The target is the flavin prenyltransferase UbiX: MVRRLIIGISGASGFQYGVKALELLRAQDVETHLVVSKGAEMARASETAYARDEVYALADFVHPIGNIGACIASGTFKTDGMLVAPCSMRTLASVAHGFGDNLLTRAADVVLKERRRLVLMVRETPLNLAHLDNMKRVTEMGGVVFPPVPAMYRKPQTADDIVAHSVAHALSLFGIDTPDSAEWQGMAD

The starting antibody Fv, with its heavy (H:) and light (L:) chains each numbered sequentially, is: VH: EVQLLQSGAELVRPGALVKLSCKASGFTFTRYEVHWVKQRPEQGLEWFGWITLRNGITIYDPKFQGKASITADTSSNTAYLQLSSLTSEDTAVYYCAGLRHKNYPENYWGQGTSVTVSS VL: DVLMTQTPLSLPVSLGDQASISCRSSQSLLSSFSLEFFEWYLQKPGQSPKLLIYKLSKLFSGVPDRFSGSGSGTDFTLKISRVEAEDLGVYYCFQELLPRVTFGGGTKLEIK

Predicted structure:
Amino acid sequence: MVRRLIIGISGASGFQYGVKALELLRAQDVETHLVVSKGAEMARASETAYARDEVYALADFVHPIGNIGACIASGTFKTDGMLVAPCSMRTLASVAHGFGDNLLTRAADVVLKERRRLVLMVRETPLNLAHLDNMKRVTEMGGVVFPPVPAMYRKPQTADDIVAHSVAHALSLFGIDTPDSAEWQGMAD
Amino acid sequence: EVQLLQSGAELVRPGALVKLSCKASGFTFTRYEVHWVKQRPEQGLEWFGWITLRNGITIYDPKFQGKASITADTSSNTAYLQLSSLTSEDTAVYYCAGLRHKNYPENYWGQGTSVTVSS
Amino acid sequence: DVLMTQTPLSLPVSLGDQASISCRSSQSLLSSFSLEFFEWYLQKPGQSPKLLIYKLSKLFSGVPDRFSGSGSGTDFTLKISRVEAEDLGVYYCFQELLPRVTFGGGTKLEIK
């Protein structure tokens, strides 16, 4: 049985969250389907040293943002859901209101209508009322709003540790366990 | 039986072009990354580049950018390495490897193809 | 770029000795995720490289348990508890984490 996961990268700060998801999934028996928004490509170029093809090589399939005929735009293409990392406030708003005007938002809309897991790693601070309302609405629709807040109890040594822990936790919501997704065993002593 | 079979030895002149092949049998080739590895005489292994067969994306070590072209034909389960503007520094054994380190690591190497550039 | 430096370049041994081979990366492989792509290969004379250890410490199929791998940060070690004649050859560390996939320079294990 082939497990499939859609990875969306949208135009918020933190392009490396999407890259980390692809890296962690590359060691898993999961078929990955990548879609990258135009805003995310600009963030990649300004925030990271990654070339586009270096990122795309990490995925099993790459779908252009404008290809609304891609398999991930159809509910008949079976998936275990979609992770959007990072999730911009524009993408959040589009999902909250059912605006599937590009492949990323269409794939998210399809995931929700098929009752599959949608996890949005929302990346914005501070938040205004519209942001909060959209997060509430997505939650009511069955989506998971997952701000990538550092888990300092894991005693991270680097920024990469923080990113890896957040992404590993998000992936665990799909039943995908990675080495960085260690369970909390309670307070010692 | 799962194997990677590489094309035969090449003896070529400087400035020539050569195209090496790597044919997979006994498994579905498109599940793998195909890597090419260079080994000069009495030297170590040098990673050259890879192609992701599902999407056709190639990644090269910058030292070999412009020297090499990595392609594949998924209908024949064959990957190719084309080397251009050959010099004596290109004299080496070239290995192909089918790698994918998912939950069940699979690791297959061809027998190597010797390329000799004779001036 | 990540550079992988192996020491020693040559390791002469007697059969039955313990052997230890080091690999050092120029950049820290700090997260456990990065270690998922760290491997050791053995190349015997006239043969293609063969995978010994993947994910830092896991033995590949058919590899005897006298081999072990460990490490963290920038320092990685392959150990052989009792060297046998079939273990002779050149050992390479390898990492395939983007942006740069690379081998170490190799360590030749040979009879003294």

Every structure and binding effect described here is a computed prediction, and none has been measured.

## Three heavy-chain loops

What happens when H:E33W, H:I57Y and H:N103S arrive together? The mutant scores about level with the starting design, which remains the incumbent.

In CDR-H1, H:W33 trades a salt bridge with target R26 for packing against it and a hydrogen bond to the backbone of target A57. In CDR-H2, H:Y57 keeps the isoleucine's contacts and reaches target V62. In CDR-H3, H:S103 replaces packing on target Q28 and D29 with hydrogen bonds to D29. Gains and losses may cancel.

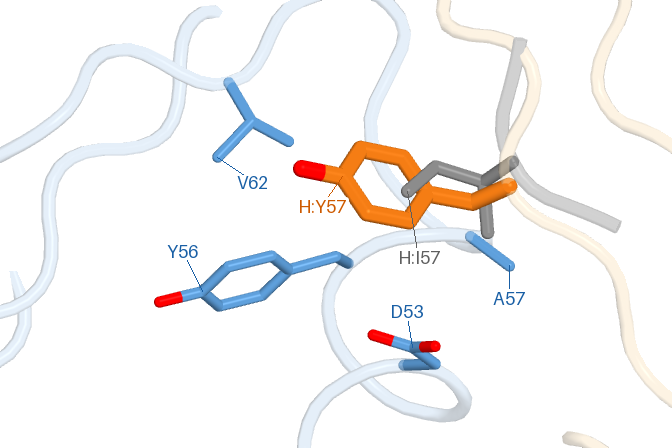
H:I57Y, with the old side chain gray and the new one orange, beside target D53, Y56, A57 and V62 in blue. The close-ups each come from a single predicted structure, whose polar contacts are dashed; the discussion ignores those that don't recur across predictions.

## New charges and a shorter side chain

How does the design take H:I59V, L:S32K and L:L98E? It scores far below the incumbent, and no reliable bound structure emerges.

Originally, H:I59 rests on target D53, E54 and A57, L:S32 grazes target P179 and D180, and L:L98 lies against target E54 and L58. A glutamate beside E54 could be repelled, though the three effects cannot be separated.

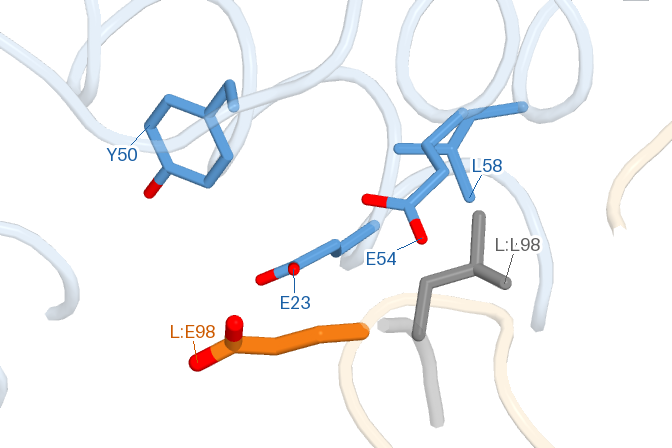
L:L98E among target E23, Y50, E54 and L58.

## Three light-chain loops

What about L:F37Y, L:L56A and L:L98H? This set is computed to be strongly unfavorable, again leaving the antibody's placement uncertain.

In the incumbent, L:F37 leans on target R26, while L:L56 has no stable partner. This mutant and the previous one both put a polar group in place of L:L98, suggesting that the surface around target L58 prefers a hydrophobic neighbor.

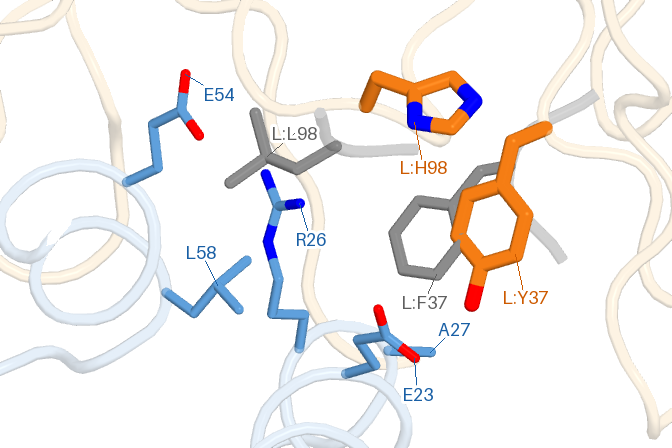
L:L98H and L:F37Y with target E23, R26, A27, E54 and L58.

## An acid and a valine

Where do H:N103D and L:F37V leave the design? They make it inferior by the score.

H:N103 sits against target Q28 and D29, but aspartate only brushes that loop, perhaps because it shares D29's negative charge. In CDR-L1, valine lacks the reach of the phenylalanine ring and loses the contact with target R26.

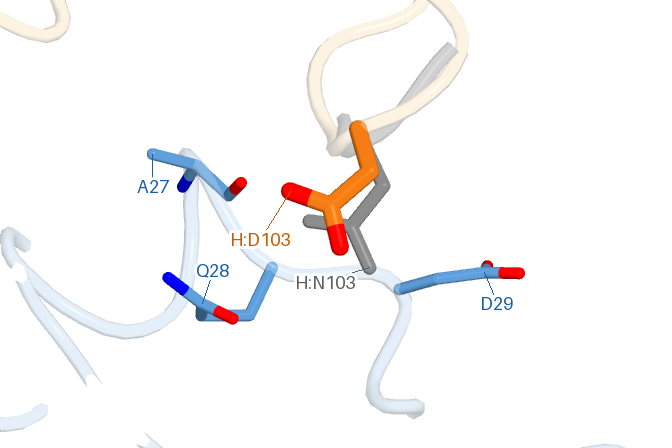
H:N103D beside target A27, Q28 and D29.

## A longer amide in CDR-H2

Does the extra methylene of H:N55Q matter? It does: the mutant scores above the starting design and becomes the incumbent.

The asparagine only skims the target, whereas glutamine hydrogen-bonds to the backbone of target Y56 and A59, where a helix ends. The added length probably brings the amide within range of exposed backbone groups. Nearby, H:T52 gains a contact with target A57 as H:I59 loses one.

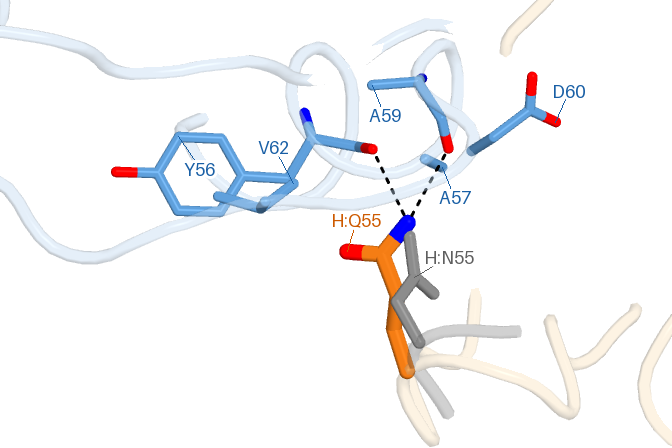
H:N55Q with target Y56, A57, A59, D60 and V62.

## Neighbors in CDR-L1

What do L:E36L and L:F37Y do as a pair? They are computed to be favorable, and both join H:Q55 in the incumbent.

L:E36 now lies against target A27, and leucine keeps that contact while adding target W184, a natural partner for a nonpolar side chain. L:Y37 still rests on target R26, and its hydroxyl bonds to the backbone of target E23 and A27. CDR-H3 also gains backbone hydrogen bonds, although L:S32 loses its bond to target D180.

Neither mutation can take sole credit. Still, L:F37Y also appears in the earlier light-chain triple, whose collapse may therefore reflect its other mutations or the different background.

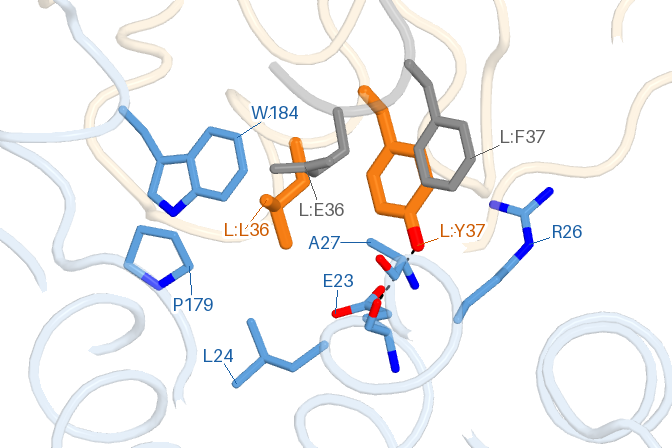
L:F37Y and L:E36L amid target E23, L24, R26, A27, P179 and W184.

## Trading leucine and asparagine

How do H:N103L and L:L35N fare? The mutant scores below the incumbent.

Leucine has no amide to offer, and H:L103 loses the hydrogen bonds to target D29, while neighboring H:K102 also slips off that residue. Meanwhile, L:N35 gives up leucine's contact with target W184. Both swaps plausibly mismatch their surroundings, placing a hydrocarbon at a polar loop and an amide at an aromatic surface.

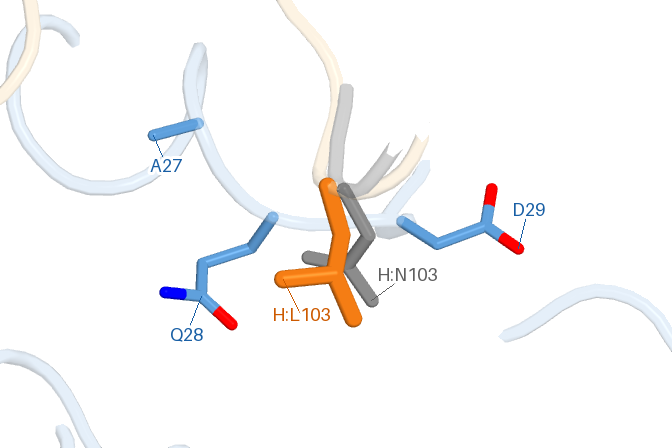
H:N103L next to target A27, Q28 and D29.

## Methionine in CDR-H2

What is the effect of H:T52M alone? It is computed to be unfavorable.

The compact threonine fits against target A57, while methionine makes only glancing contact with A57 and A59. H:Q55 also shifts a backbone hydrogen bond from target Y56 to D60. The longer side chain may be disturbing a closely fitted loop.

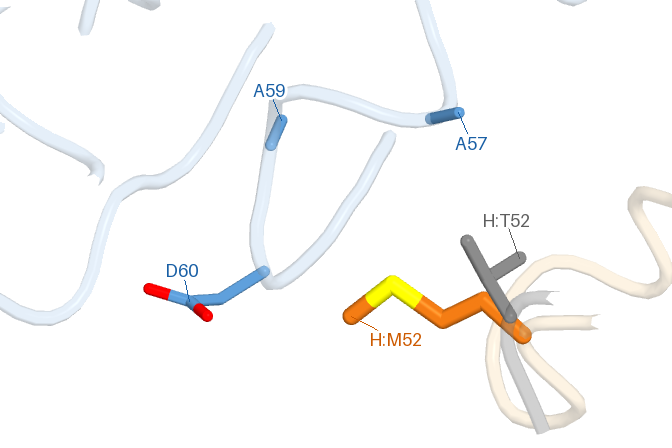
H:T52M near target A57, A59 and D60.

## Two tyrosines and a lysine

Which way do H:N103Y, L:F33K and L:L97Y move the design? The result is inferior by the score.

H:Y103 touches target D29 without the asparagine's hydrogen bonds. L:K33 exchanges hydrophobic contact with target L24 for a salt bridge to target E23, and L:Y97 finds no lasting partner. The antibody also shifts on the target, so blame is hard to assign, but the new salt bridge apparently does not cover the losses.

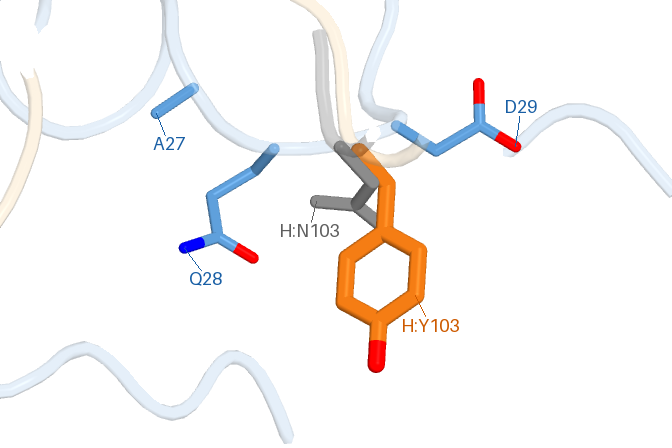
H:N103Y alongside target A27, Q28 and D29.

## Three light-chain leucines

What follows from L:L30N, L:L36R and L:L98A? Together they score below the incumbent.

L:N30 hardly reaches target T158. L:R36 retains target A27 but loses W184, and L:A98 only grazes target L58, where leucine had settled. L:R100 gains a salt bridge to target E54, but CDR-H3 loses backbone hydrogen bonds. Reduced hydrophobic packing is a likely contributor.

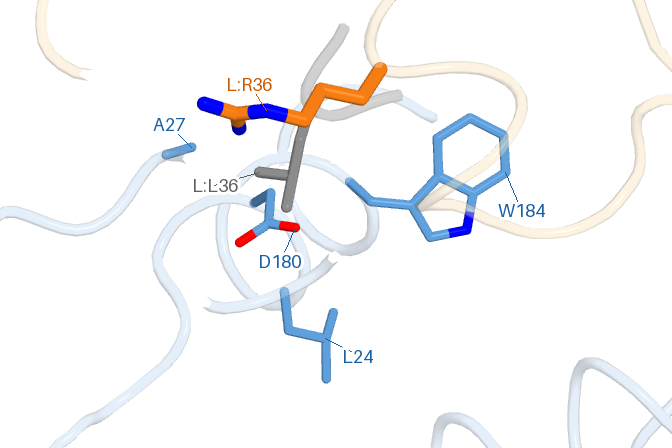
L:L36R with target L24, A27, D180 and W184.

## Two acids and a phenylalanine

How does the interface respond to H:K102E, L:S32F and L:Y37D? The mutant is far inferior by the score, with no dependable model of the complex.

In the incumbent, H:K102 forms a salt bridge with target D60 and bonds to the backbone of target V30. Glutamate would instead bring negative charge toward target D29 and D60. L:Y37D removes both the ring against target R26 and the backbone-binding hydroxyl, while L:S32F adds bulk at a marginal contact. Any of these could contribute.

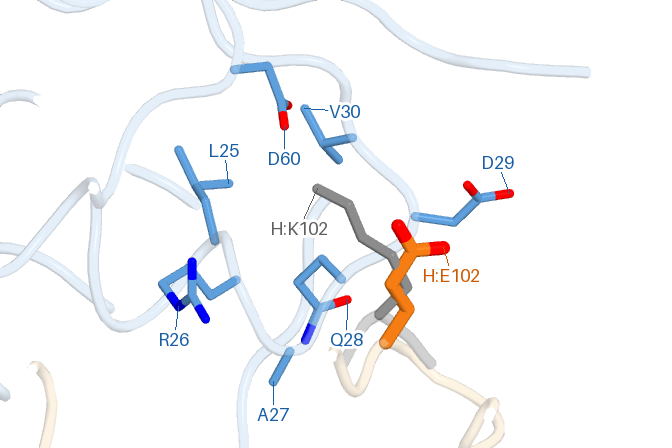
H:K102E beside target L25 through V30 and D60.

## Isoleucine, tyrosine and threonine

What comes of H:V34I, L:L35Y and L:P99T? This mutant is superior by the score, and all three mutations pass into the incumbent.

L:Y35 keeps target W184 and adds P179, both ring-shaped partners that suit an aromatic side chain. In CDR-L3, L:T99 settles against target E54 and L58, where proline scarcely reached E54, and L:L98 moves from target L58 to Y50. H:K102 loses its backbone bond to target R26. Neither H:V34 nor H:I34 holds a target contact, so any contribution there is presumably indirect.

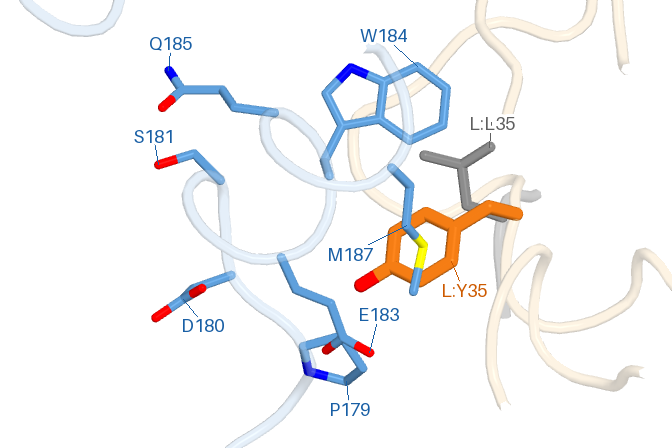
L:L35Y with target P179, W184 and neighboring residues.

## Methionine in CDR-L2

Does L:L56M make a difference? The score is essentially unchanged, and the incumbent keeps its leucine.

L:L56 touches target M187, whereas methionine makes no consistent contact. That interaction therefore seems to contribute little.

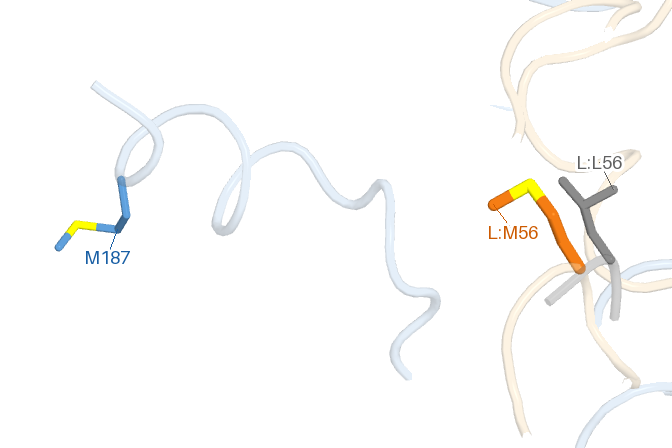
L:L56M near target M187.

## A ring in CDR-L3

How does L:T99Y compare with the incumbent? It scores below it.

Tyrosine contacts target E54 and L58 just as threonine does, so its own partners do not explain the drop. Elsewhere, H:I59 loses target D53 and L:L36 loses target P179, hinting that the larger ring nudges other loops out of place.

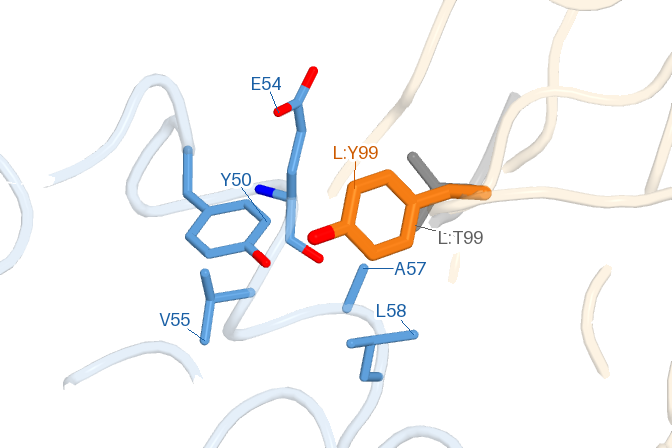
L:T99Y among target Y50, E54, V55, A57 and L58.

## Changes across both chains

What do H:T52N, H:K102L and L:L30S add up to? They are computed to be highly unfavorable.

H:T52 and L:L30 have little or no target contact in this incumbent, and the same holds for their replacements. H:K102 now rests on target D29, while leucine moves to Q28. Around it, H:H101 loses target R26, and H:N103 loses its packing on target Q28 and a backbone hydrogen bond to D29. Disruption of CDR-H3 is the likeliest explanation, though H:K102L is not tested alone.

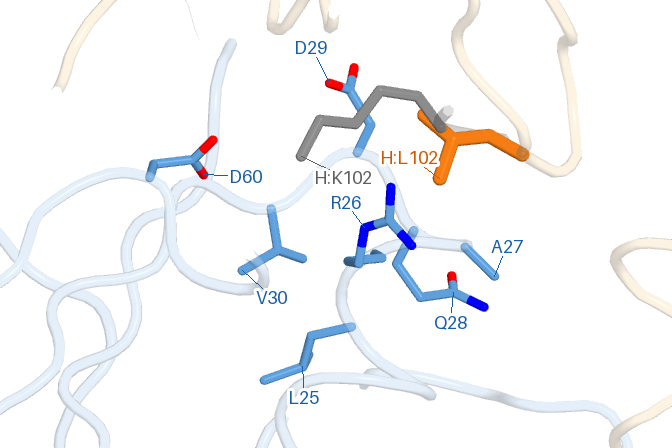
H:K102L with target L25 through V30 and D60.

## An amide for an isoleucine

What does H:I59N do by itself? The mutant scores far below the incumbent.

Isoleucine lies against target D53, but asparagine holds no stable contact. More distant interactions vanish too: H:H101 with target R26, L:S31 with target D160, and L:T99 with target E54. Despite facing an acidic residue, the isoleucine seems to provide nonpolar bulk that helps seat the whole antibody.

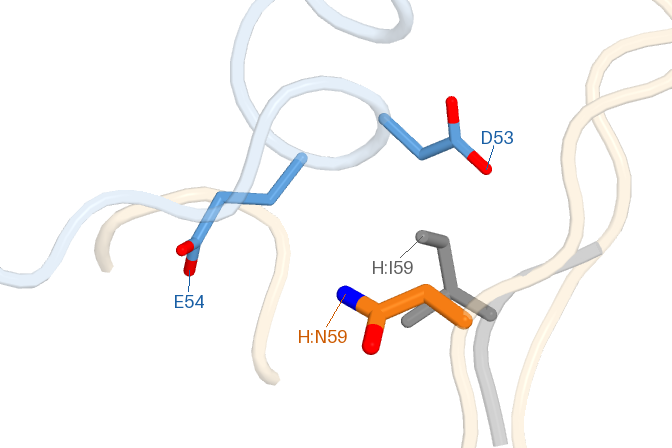
H:I59N beside target D53 and E54.

## What UbiX asks of a binder

The best design carries H:V34I, H:N55Q, L:L35Y, L:E36L, L:F37Y and L:P99T. It scores far above the start and has a confidently predicted interface: VH: EVQLLQSGAELVRPGALVKLSCKASGFTFTRYEIHWVKQRPEQGLEWFGWITLRQGITIYDPKFQGKASITADTSSNTAYLQLSSLTSEDTAVYYCAGLRHKNYPENYWGQGTSVTVSS VL: DVLMTQTPLSLPVSLGDQASISCRSSQSLLSSFSYLYFEWYLQKPGQSPKLLIYKLSKLFSGVPDRFSGSGSGTDFTLKISRVEAEDLGVYYCFQELLTRVTFGGGTKLEIK

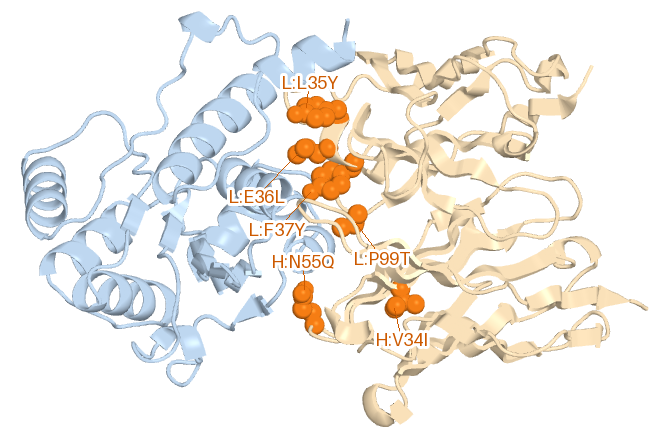
The final complex, with the target pale blue, the binder pale orange and side chains that differ from the start as orange spheres.

The predictions favor polar groups that can reach the target's backbone near helix ends. H:Q55, bonded to target Y56 and A59, is the one improvement isolated by a single mutation. L:Y37 plays a similar part at target E23 and A27. At the target's Q28 and D29 loop, they favor lysine at H:102 and a small, neutral hydrogen-bonding residue at H:103. H:E33 and L:E96 form salt bridges with target R26, although one mutant replaces H:E33 at no net cost.

Around these polar contacts, the models favor well-fitted packing: H:I59 on target D53, L:F33 on target L24, A164 and A168, L:Y35 on target P179 and W184, and L:L36 on target A27 and P179. In CDR-L3, they prefer a hydrophobic L:L98 beside a compact L:T99.

The single mutants argue against extra bulk at H:52 or L:99 and against asparagine at H:59. With less certainty about the individual causes, the combinations suggest that predicted binding is best preserved by avoiding acids or hydrophobic replacements at H:102 and H:103, loss of the ring at L:37, and polar or very small side chains at L:98.